Antibody Fv design against a Pseudomonas helix-hairpin-helix protein

The target was the helix-hairpin-helix DNA-binding motif class 1 domain-containing protein from Pseudomonas, possibly one domain of it.

Target sequence: MRFIWIVTLLALLSPWAGACEPSAIAATKPADPAPLNINVADATALQRLRGIGAVKAQAIVDHRQAHGAFASVDELLEVKGIGKALLQRNRELLSVD

Starting Fv, numbered sequentially along each chain: VH: QVQLQQSGAELARPGASVKLSCKASGYTFTDYDISWVKQRTGQGLEWIGENNIFFARTYHNEKFRGKATLTADKSSSTAYVQLSSLTSEDSAVYFCARIDDRGTLDYWGQGTLVTVSA VL: DVLMTQTPLSLPVSLGDQASISCRSSQSLVDGDGDNILEWYLQKPGQSPKLLIYKASNRASGVPDRFSGSGSGTDFTLKISRVEAEDLGVYYCFQGLYDPPTFGGGTKLEIK

This is the structural model for those sequences.
């Protein structure tokens, strides 16, 4: 009888292990993933965009380093090689924040 | 050696659904998009849609809205297209193809024949 | 949708002849870099399509130099300087600049 009470008290104090891992919930809902933030994404991540290879990815990185953070996704049109068609294809994948 | 290995031929009845697979090997699956292309016997090529595996996003040709559903399983490096409400118009060879960083379809699967008959 | 019109539909040639295939797009395929985003694919009998040319004029790896692409804007040409038996099949132009990506109707190269 004394051993059962100790086990019950320890079980009540262990919700932290189960309740403190919300990462499983966050990891299971990527169906609508957050857009890629063009102000922090590295060239490797930018190359996953539609029609953006190493040259254009580096051009985006170089532009924000030289001219500061993009204020809107539309400011990508100021980057060499980024035209309206390419921006439109990727618009849903992109954010500035 | 990049390879896209597609599932075997399908025989289906009108109104049924089939799910075709495309298993990728020889590269990191999440690095490249997978596109799906339809070819009816003796006819040209139609682009169905594209799965951006890295972002878990899909893009469809409007002609295939409600017909084709694109999915992928990162753990098995496999892309899927599910064809629903099959009709004889869906009888075709279905190809998967990898989209490279130039936007080209650089590697193609061997194709899967789907035959829809009453 | 961008309409891709290929001519001719069928092209019978003798081995060793030059072949020329035309593709016209309903709108310009020039991107923000000034590149022409137009590709050519060959589908040999019983095979999957294979990339021949990208950006209108660049040969893909392993493609013989008898294949050349040219053109700009809306008008593009694929030339084969000396047709070989292995060149038989259907040639498709393709644009992936605008959604949805679209293929031309195909040109069947046949040895007469």
């Amino acid at each position: 009888m004394r051993f059962i009470w100790i086990v019950t008290l320890l079980a009540l104090l262990s919700p932290w292990a189960g309740a403190c891992e919300p990462s499983a919930i966050a990891a299971t809902k990527p169906a609508d993933p957050a857009p890629l933030n063009i102000n922090v994404a590295d060239a490797t991540a930018l190359q996953r965009l539609r029609g953006i290879g190493a040259v254009k990815a580096q051009a985006i990185v170089d532009h924000r380093q030289a001219h500061g953070a993009f204020a809107s996704v539309d400011e990508l049109l100021e980057v060499k090689g980024i035209g309206k068609a390419l921006l439109q294809r990727n618009r849903e994948l992109l954010s500035v924040d | 050696q990049v390879q896209l290995q597609q599932s075997g031929a399908e025989l289906a009845r009108p109104g049924a659904s089939v799910k075709l697979s495309c298993k990728a090997s020889g590269y990191t699956f999440t690095d490249y998009d997978i596109s799906w292309v339809k070819q009816r016997t003796g006819q040209g090529l139609e682009w169905i849609g594209e799965n951006n595996i890295f972002f878990a996003r899909t893009y469809h040709n409007e002609k295939f809205r409600g017909k084709a559903t694109l999915t992928a399983d990162k753990s098995s490096s496999t892309a899927y297209v599910q064809l629903s409400s099959l009709t004889s118009e869906d009888s075709a060879v279905y190809f998967c193809a990898r989209i490279d960083d130039r936007g080209t379809l650089d590697y193609w699967g061997q194709g899967t024949l789907v035959t829809v008959s009453a | 949708d961008v309409l891709m019109t290929q001519t001719p539909l069928s092209l019978p040639v003798s081995l060793g002849d030059q072949a020329s295939i035309s593709c016209r797009s309903s709108q310009s395929l020039v991107d923000g870099d000034g590149d022409n985003i137009l590709e050519w694919y060959l589908q040999k009998p019983g095979q999957s399509p294979k990339l021949l040319i990208y950006k209108a004029s660049n040969r893909a790896s392993g493609v013989p130099d008898r294949f050349s692409g040219s053109g700009s804007g809306t008008d593009f040409t694929l030339k084969i300087s000396r047709v070989e038996a292995e060149d038989l099949g259907v040639y498709y132009c393709f644009q992936g600049l605008y959604d949805p990506p679209t293929f031309g109707g195909g040109t069947k190269l046949e040895i007469k």

All structures and binding outcomes here came from computation, and none from experiment.

1. With heavy Phe54Tyr and Asp101Ala and light Asp33Glu and Leu97Tyr, the modelled interface deteriorated. In the parent sequence, heavy Phe54 lay against target Arg48, light Asp33 formed a salt bridge with target Lys56, and light Leu97 rested on target Ala85, while heavy Asp101 only grazed the target. The variant could not be placed reliably, so the cause was unclear, and the starting design remained the parent sequence.

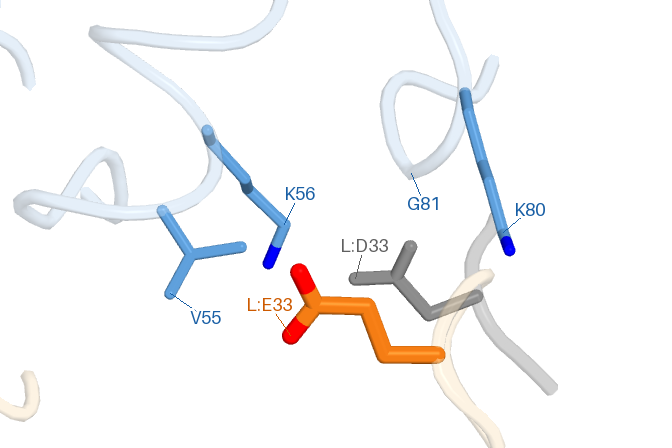
Light Asp33Glu near target Val55, Lys56, Lys80 and Gly81, with the old side chain gray, the new one orange and target residues blue. In every panel, a dashed line is a polar contact in that particular model; the discussion ignores those that don't recur across predictions.

2. The modelled interface deteriorated under heavy Phe54Tyr and Tyr59His with light Asp33Ile. Isoleucine could not supply the charge that light Asp33 offered target Lys56, and histidine had a smaller ring than the heavy Tyr59 that lay against target Arg50. Either could have mattered, but no dependable pose emerged to show it. The mutations were dropped.

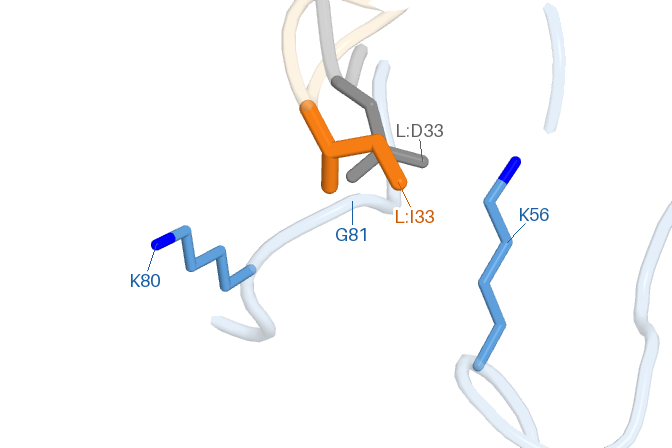
Light Asp33Ile beside target Lys56, Lys80 and Gly81.

3. Heavy Ala56Ser and Gly103Leu were combined with light Asn36Ser, and the modelled interface improved. Heavy Gly103 in CDR-H3 had made no lasting contact, whereas leucine reached Gly51 in a target loop. Glycine leaves its backbone exposed, which may suit a nonpolar side chain lying across it. Heavy Ser56 only brushed target Pro33, and light residue 36 stayed out of contact. Elsewhere, heavy Asp101 settled against target Gly53 and light Asp99 against target Arg89. The leucine was a plausible contributor but was not tested alone. All three mutations entered the parent sequence.

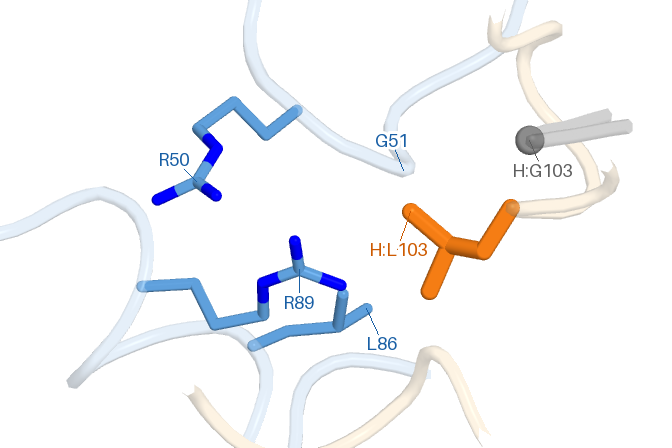
Heavy Gly103Leu with target Arg50, Gly51, Leu86 and Arg89.

4. Heavy Phe55Ser, Thr58Glu and Asp101Tyr, together with light Asp99Met, made the modelled interface deteriorate sharply. Heavy Phe55 had covered a largely nonpolar patch of target Leu36, Arg48, Leu49 and Leu93, which a small polar serine would be unlikely to fill. Methionine also removed the charge with which light Asp99 paired with target Arg50 and Arg89. Without a credible pose these remained inferences, and the parent sequence was kept.

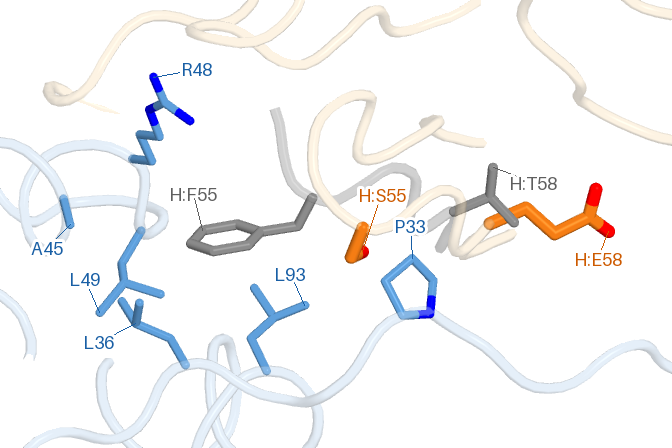
Heavy Phe55Ser and Thr58Glu with target Pro33, Leu36, Ala45, Arg48, Leu49 and Leu93.

5. After heavy Phe54Arg and light Gly32Ser, the modelled interface deteriorated greatly. The first mutation replaced a ring resting on target Arg48 with a positive charge that might repel it. The second added a polar side chain where light Gly32 had skimmed the target loop from Gly81 to Gly83. The binding arrangement became uncertain, and neither mutation was retained.

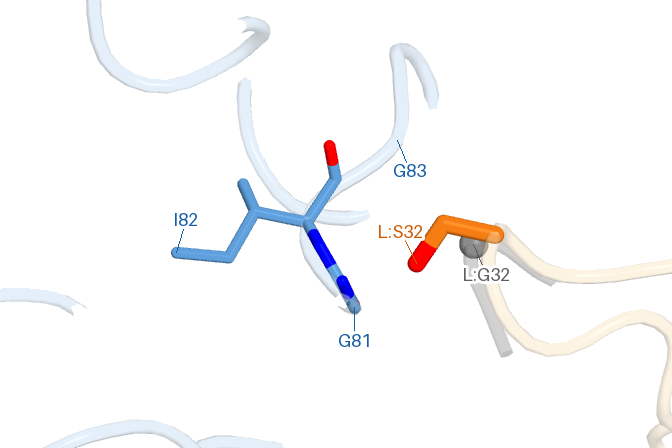
Light Gly32Ser near target Gly81, Ile82 and Gly83, with the variant laid onto the earlier design's pose.

6. The modelled interface improved with heavy Ser56Arg and light Asp33Asn. The longer heavy Arg56 packed against target Pro33, which serine had only brushed. Light Asn33 gave up the salt bridge to target Lys56 and hydrogen-bonded to the backbone of target Gly81, perhaps because an amide can donate a hydrogen bond where a carboxylate cannot. Heavy Glu50 and Leu103 gained packing on target Arg50, and heavy Tyr59 moved from that arginine to target Arg89. Light Asp99 lost its bridge to target Arg50, and light Gly96 its backbone bond to target Arg89. Both mutations were carried forward, their separate shares unknown.

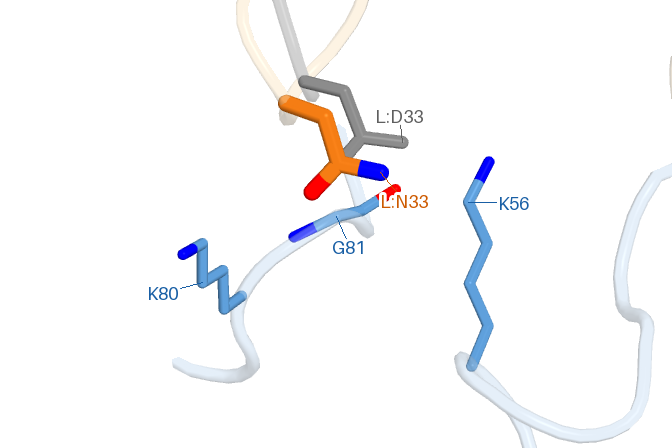
Light Asp33Asn with target Lys56, Lys80 and Gly81.

7. This round combined heavy Phe54Tyr and Arg57Lys with light Leu97Val, and the modelled interface deteriorated severely. Heavy Arg57 had bridged to target Asp32 and lain against target Leu93, while the other two positions touched target Arg48 and Ala85. All three mutations were chemically conservative, yet the complex could not be modelled with confidence. The contacts did not explain so large a drop, and the parent sequence stood.

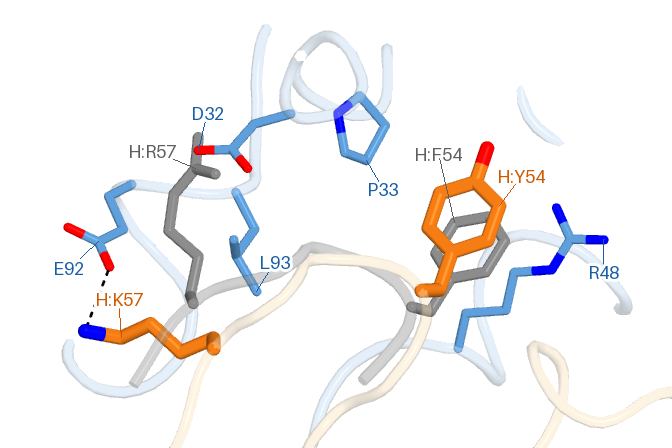
Heavy Arg57Lys and Phe54Tyr with target Asp32, Pro33, Arg48, Glu92 and Leu93.

8. Heavy Glu50Gln and Leu103Thr plus light Asp31Tyr and Asn33Asp caused the modelled interface to deteriorate markedly. Heavy Glu50 had paired with target Arg50 and Arg89, and light Asp31 with target Lys56, so two acids facing basic residues were neutralized at once. Threonine also shortened the side chain covering target Arg50 and Gly51, and light Asp33 lacked the amide that had bonded to target Gly81. No reliable pose distinguished these possible costs, and the set was discarded.

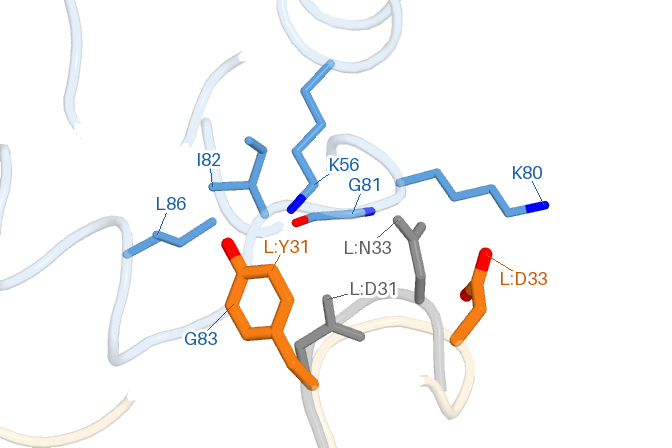
Light Asp31Tyr and Asn33Asp near target Lys56, Lys80, Gly81, Ile82, Gly83 and Leu86, with the variant laid onto the earlier design's pose.

9. When heavy Phe54Asn and Phe55Leu were introduced, the modelled interface deteriorated steeply. These neighboring CDR-H2 rings had both touched target Arg48, with heavy Phe55 extending over target Leu36, Leu49 and Leu93. Leucine preserved nonpolar character but not the broad flat face, and asparagine preserved neither. The variant had no trustworthy pose, which suggested that at least one ring mattered. Both phenylalanines stayed.

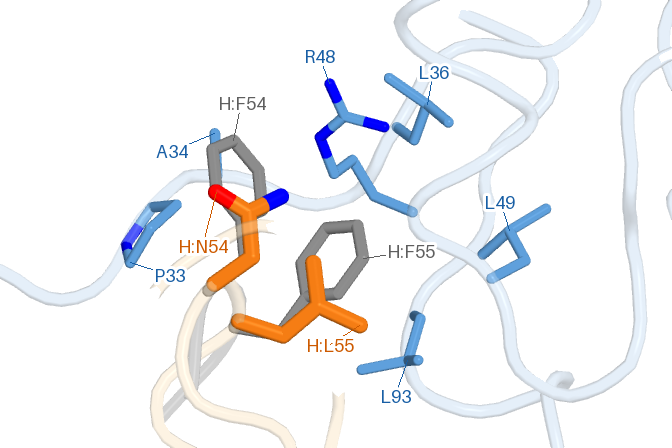
Heavy Phe55Leu and Phe54Asn near target Pro33, Ala34, Leu36, Arg48, Leu49 and Leu93, with the variant laid onto the earlier design's pose.

10. The modelled interface deteriorated greatly on adding heavy Phe54Tyr and light Asn33Ile, Gly96Tyr and Asp99Glu. Heavy Tyr54 touched target Pro33 as well as Arg48. Light Ile33 lay against target Lys80 and Gly81 but lost the backbone hydrogen bond. Light Tyr96 packed on target Arg89 and moved its own backbone bond there from target Arg50, and light Glu99 bridged both arginines. Meanwhile, heavy Glu50 lost its packing on target Arg50 and its bridge to Arg89, and heavy Tyr59 shifted back to target Arg50. The new contacts may have displaced better ones, though they did not clearly account for the decline. The parent sequence was unchanged.

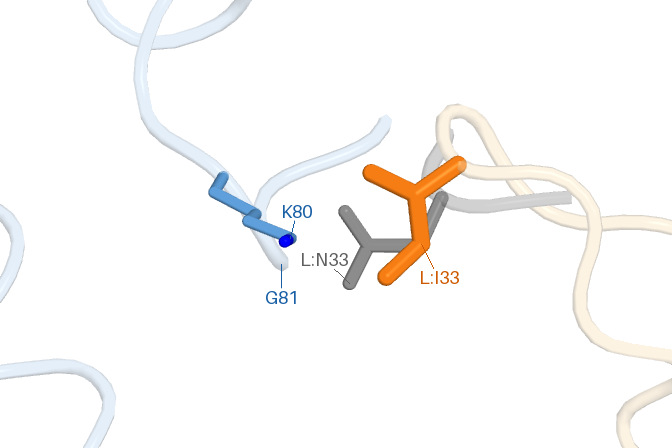
Light Asn33Ile with target Lys80 and Gly81, with the old binder laid onto the new pose.

11. With heavy Glu50Asp, Arg57Leu and Asp101Ser and light Asp31Phe, the modelled interface deteriorated sharply. Aspartate kept the charge at heavy position 50 but may have been too short to reach both target Arg50 and Arg89. Heavy Leu57 and light Phe31 could not form the earlier bridges to target Asp32 and Lys56, and serine trimmed the side chain touching target Gly53. The pose was too uncertain to assign blame, and none of the four was kept.

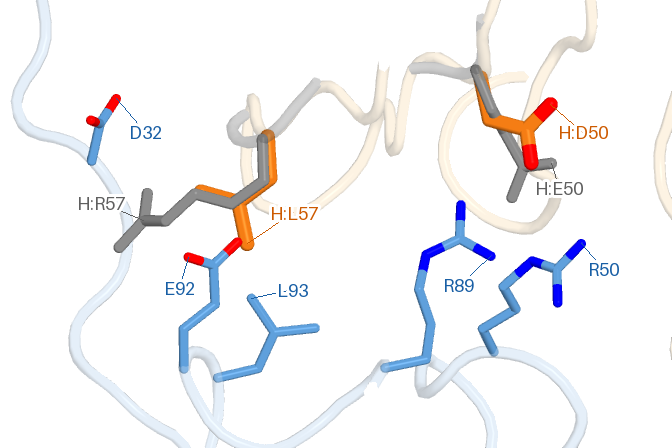
Heavy Glu50Asp and Arg57Leu near target Asp32, Arg50, Arg89, Glu92 and Leu93, with the variant laid onto the earlier design's pose.

12. Heavy Arg57Lys was paired with light Gly32Ala, and the modelled interface improved. Heavy Lys57 stayed against target Leu93 and bridged to target Glu92 in place of Asp32. Light Ala32 packed on target Gly81 and Ile82, suggesting room for a methyl group beside this loop. Heavy Tyr59 exchanged a hydrogen bond to target Glu92 for one to the Arg89 backbone, and light Asp31 lost its bridge to target Lys56. Both mutations joined the parent sequence. The same lysine had appeared in round 7, so that decline probably depended on the accompanying mutations.

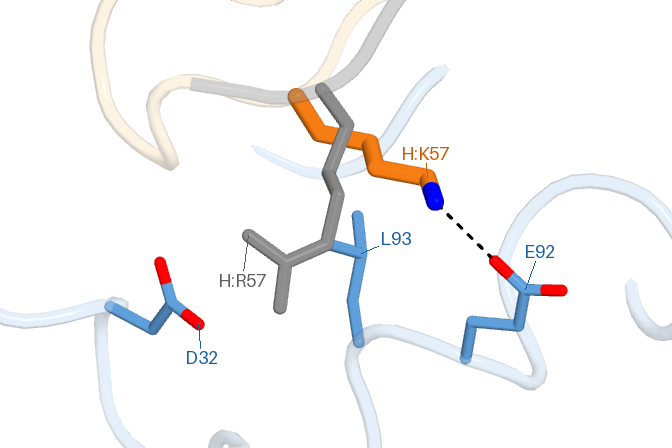
Heavy Arg57Lys with target Asp32, Glu92 and Leu93.

13. Under heavy Thr30Gln and Tyr59Glu, the modelled interface deteriorated severely. Heavy Thr30 had scarcely reached target Arg48, whereas heavy Tyr59 had both packed against target Arg89 and bonded to its backbone. Glutamate might have complemented that arginine, but it removed the ring and put a negative charge near target Glu92. No convincing pose was available to check this reading, and both mutations were dropped.

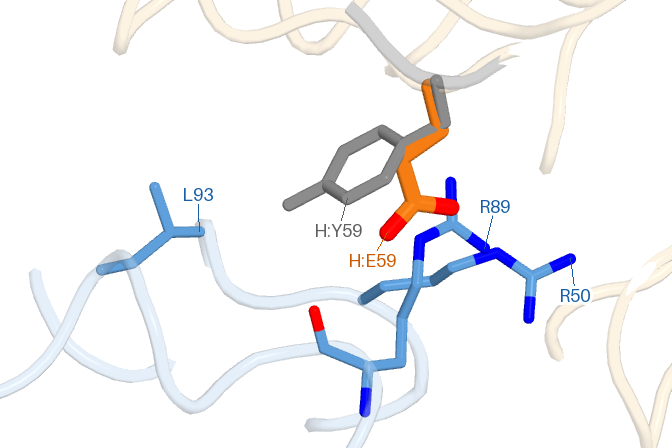
Heavy Tyr59Glu near target Arg50, Arg89 and Leu93, with the variant laid onto the earlier design's pose.

14. Four heavy mutations, Asp33His, Lys57Ala, Asp101Ser and Arg102Thr, were made together, and the modelled interface improved. Heavy Asp33 in CDR-H1 had hardly touched the target's arginines, but histidine hydrogen-bonded to the backbone of target Arg48 and packed against Arg50. A polar ring may have suited this spot by doing both jobs. Heavy Ala57 gave up the bridge to target Glu92, and heavy Tyr59 now packed and hydrogen-bonded there, releasing the target Arg89 backbone. Heavy Ser101 only grazed the target, heavy Thr102 made no lasting contact, and light Asp31 regained target Lys56. All four were adopted, with none individually credited.

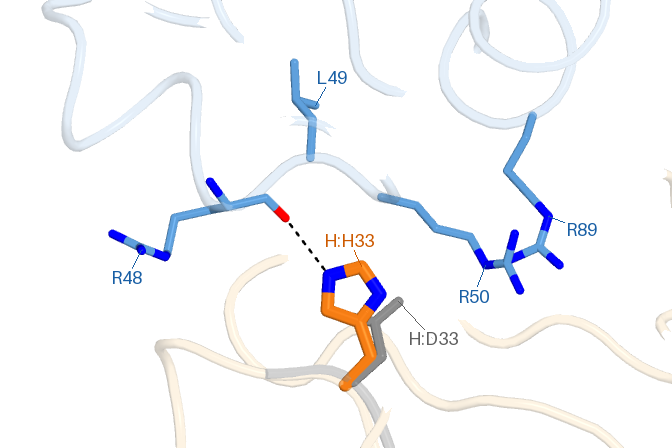
Heavy Asp33His with target Arg48, Leu49, Arg50 and Arg89.

15. Heavy Asp100Asn and Thr104Ser with light Ile37Leu left the modelled interface essentially unchanged. None of these positions held a steady contact with the target before or after. The bridge from light Asp31 to target Lys56 disappeared without evident cost, suggesting that it was not essential. The parent sequence was retained.

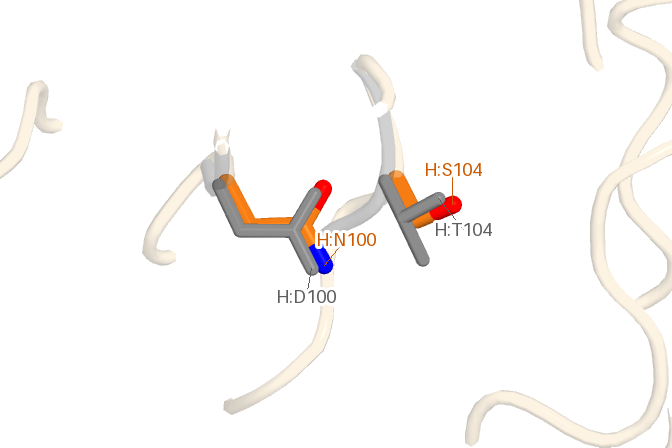
Heavy Asp100Asn and Thr104Ser, with no target residue close enough to be drawn.

16. The modelled interface deteriorated greatly with heavy Asn52Phe and light Asn33Thr. Heavy Asn52 had hydrogen-bonded to the backbone of target Arg48, and phenylalanine replaced that bond with packing on target Arg50 and Leu93. Light Thr33 rested on target Gly81, which asparagine by then only brushed. Heavy Asp31 lost its packing on target Arg48, and heavy Tyr59 lost both contacts with target Glu92. The bulky ring may have disturbed its neighbors, although it was not tested alone. Neither mutation was kept.

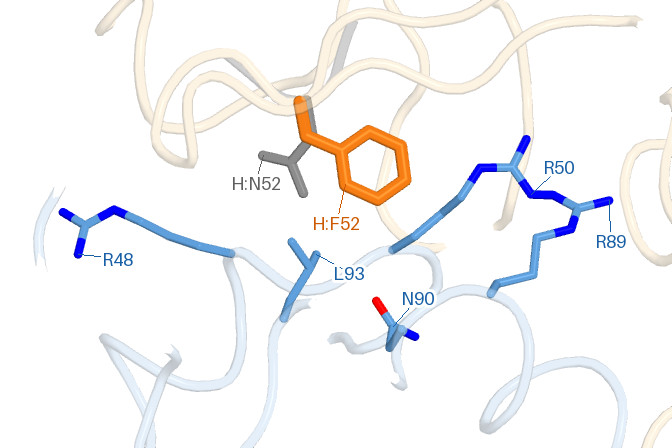
Heavy Asn52Phe with target Arg48, Arg50, Arg89, Asn90 and Leu93.

The best design was the one from round 14, with a confidently modelled interface that was greatly improved over the start. It carried heavy Asp33His, Ala56Arg, Arg57Ala, Asp101Ser, Arg102Thr and Gly103Leu, and light Gly32Ala, Asp33Asn and Asn36Ser.

Final sequence: VH: QVQLQQSGAELARPGASVKLSCKASGYTFTDYHISWVKQRTGQGLEWIGENNIFFRATYHNEKFRGKATLTADKSSSTAYVQLSSLTSEDSAVYFCARIDSTLTLDYWGQGTLVTVSA VL: DVLMTQTPLSLPVSLGDQASISCRSSQSLVDANGDSILEWYLQKPGQSPKLLIYKASNRASGVPDRFSGSGSGTDFTLKISRVEAEDLGVYYCFQGLYDPPTFGGGTKLEIK

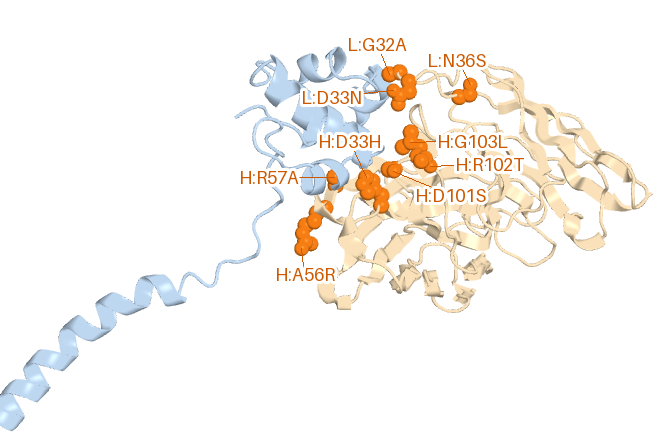
The whole final complex, with the target pale blue, the binder pale orange and side chains that differ from the start shown as orange spheres.

The predictions favored a binder that met the target's basic residues with both acids and rings. Heavy Asp31 paired with target Arg48, heavy Glu50 with target Arg50 and Arg89, and light Asp99 with target Arg89. The bridge from light Asp31 to target Lys56 came and went. Heavy Phe54 lay on target Arg48, heavy Phe55 covered the patch around target Leu36, Leu49 and Leu93, and heavy Tyr59 spanned target Arg89 and Glu92. Light Tyr98 rested on target Ala85.

The models also favored close fits to the target's backbone. Polar heavy His33 and Asn52 bonded to the main chain of target Arg48, and the backbone of light Gly96 bonded to target Arg50. Nonpolar heavy Leu103 and light Ala32 covered the loops at target Gly51 and Gly81. Heavy position 57 did not need a charge in the final design.

The predictions disfavored variants that replaced heavy Phe54, Phe55 or Tyr59, altered heavy Glu50 or light Asp31, Leu97 or Asp99, or put large rings at heavy position 52 or light position 96. Because every round combined mutations, these cautions applied to the combinations more firmly than to any single residue.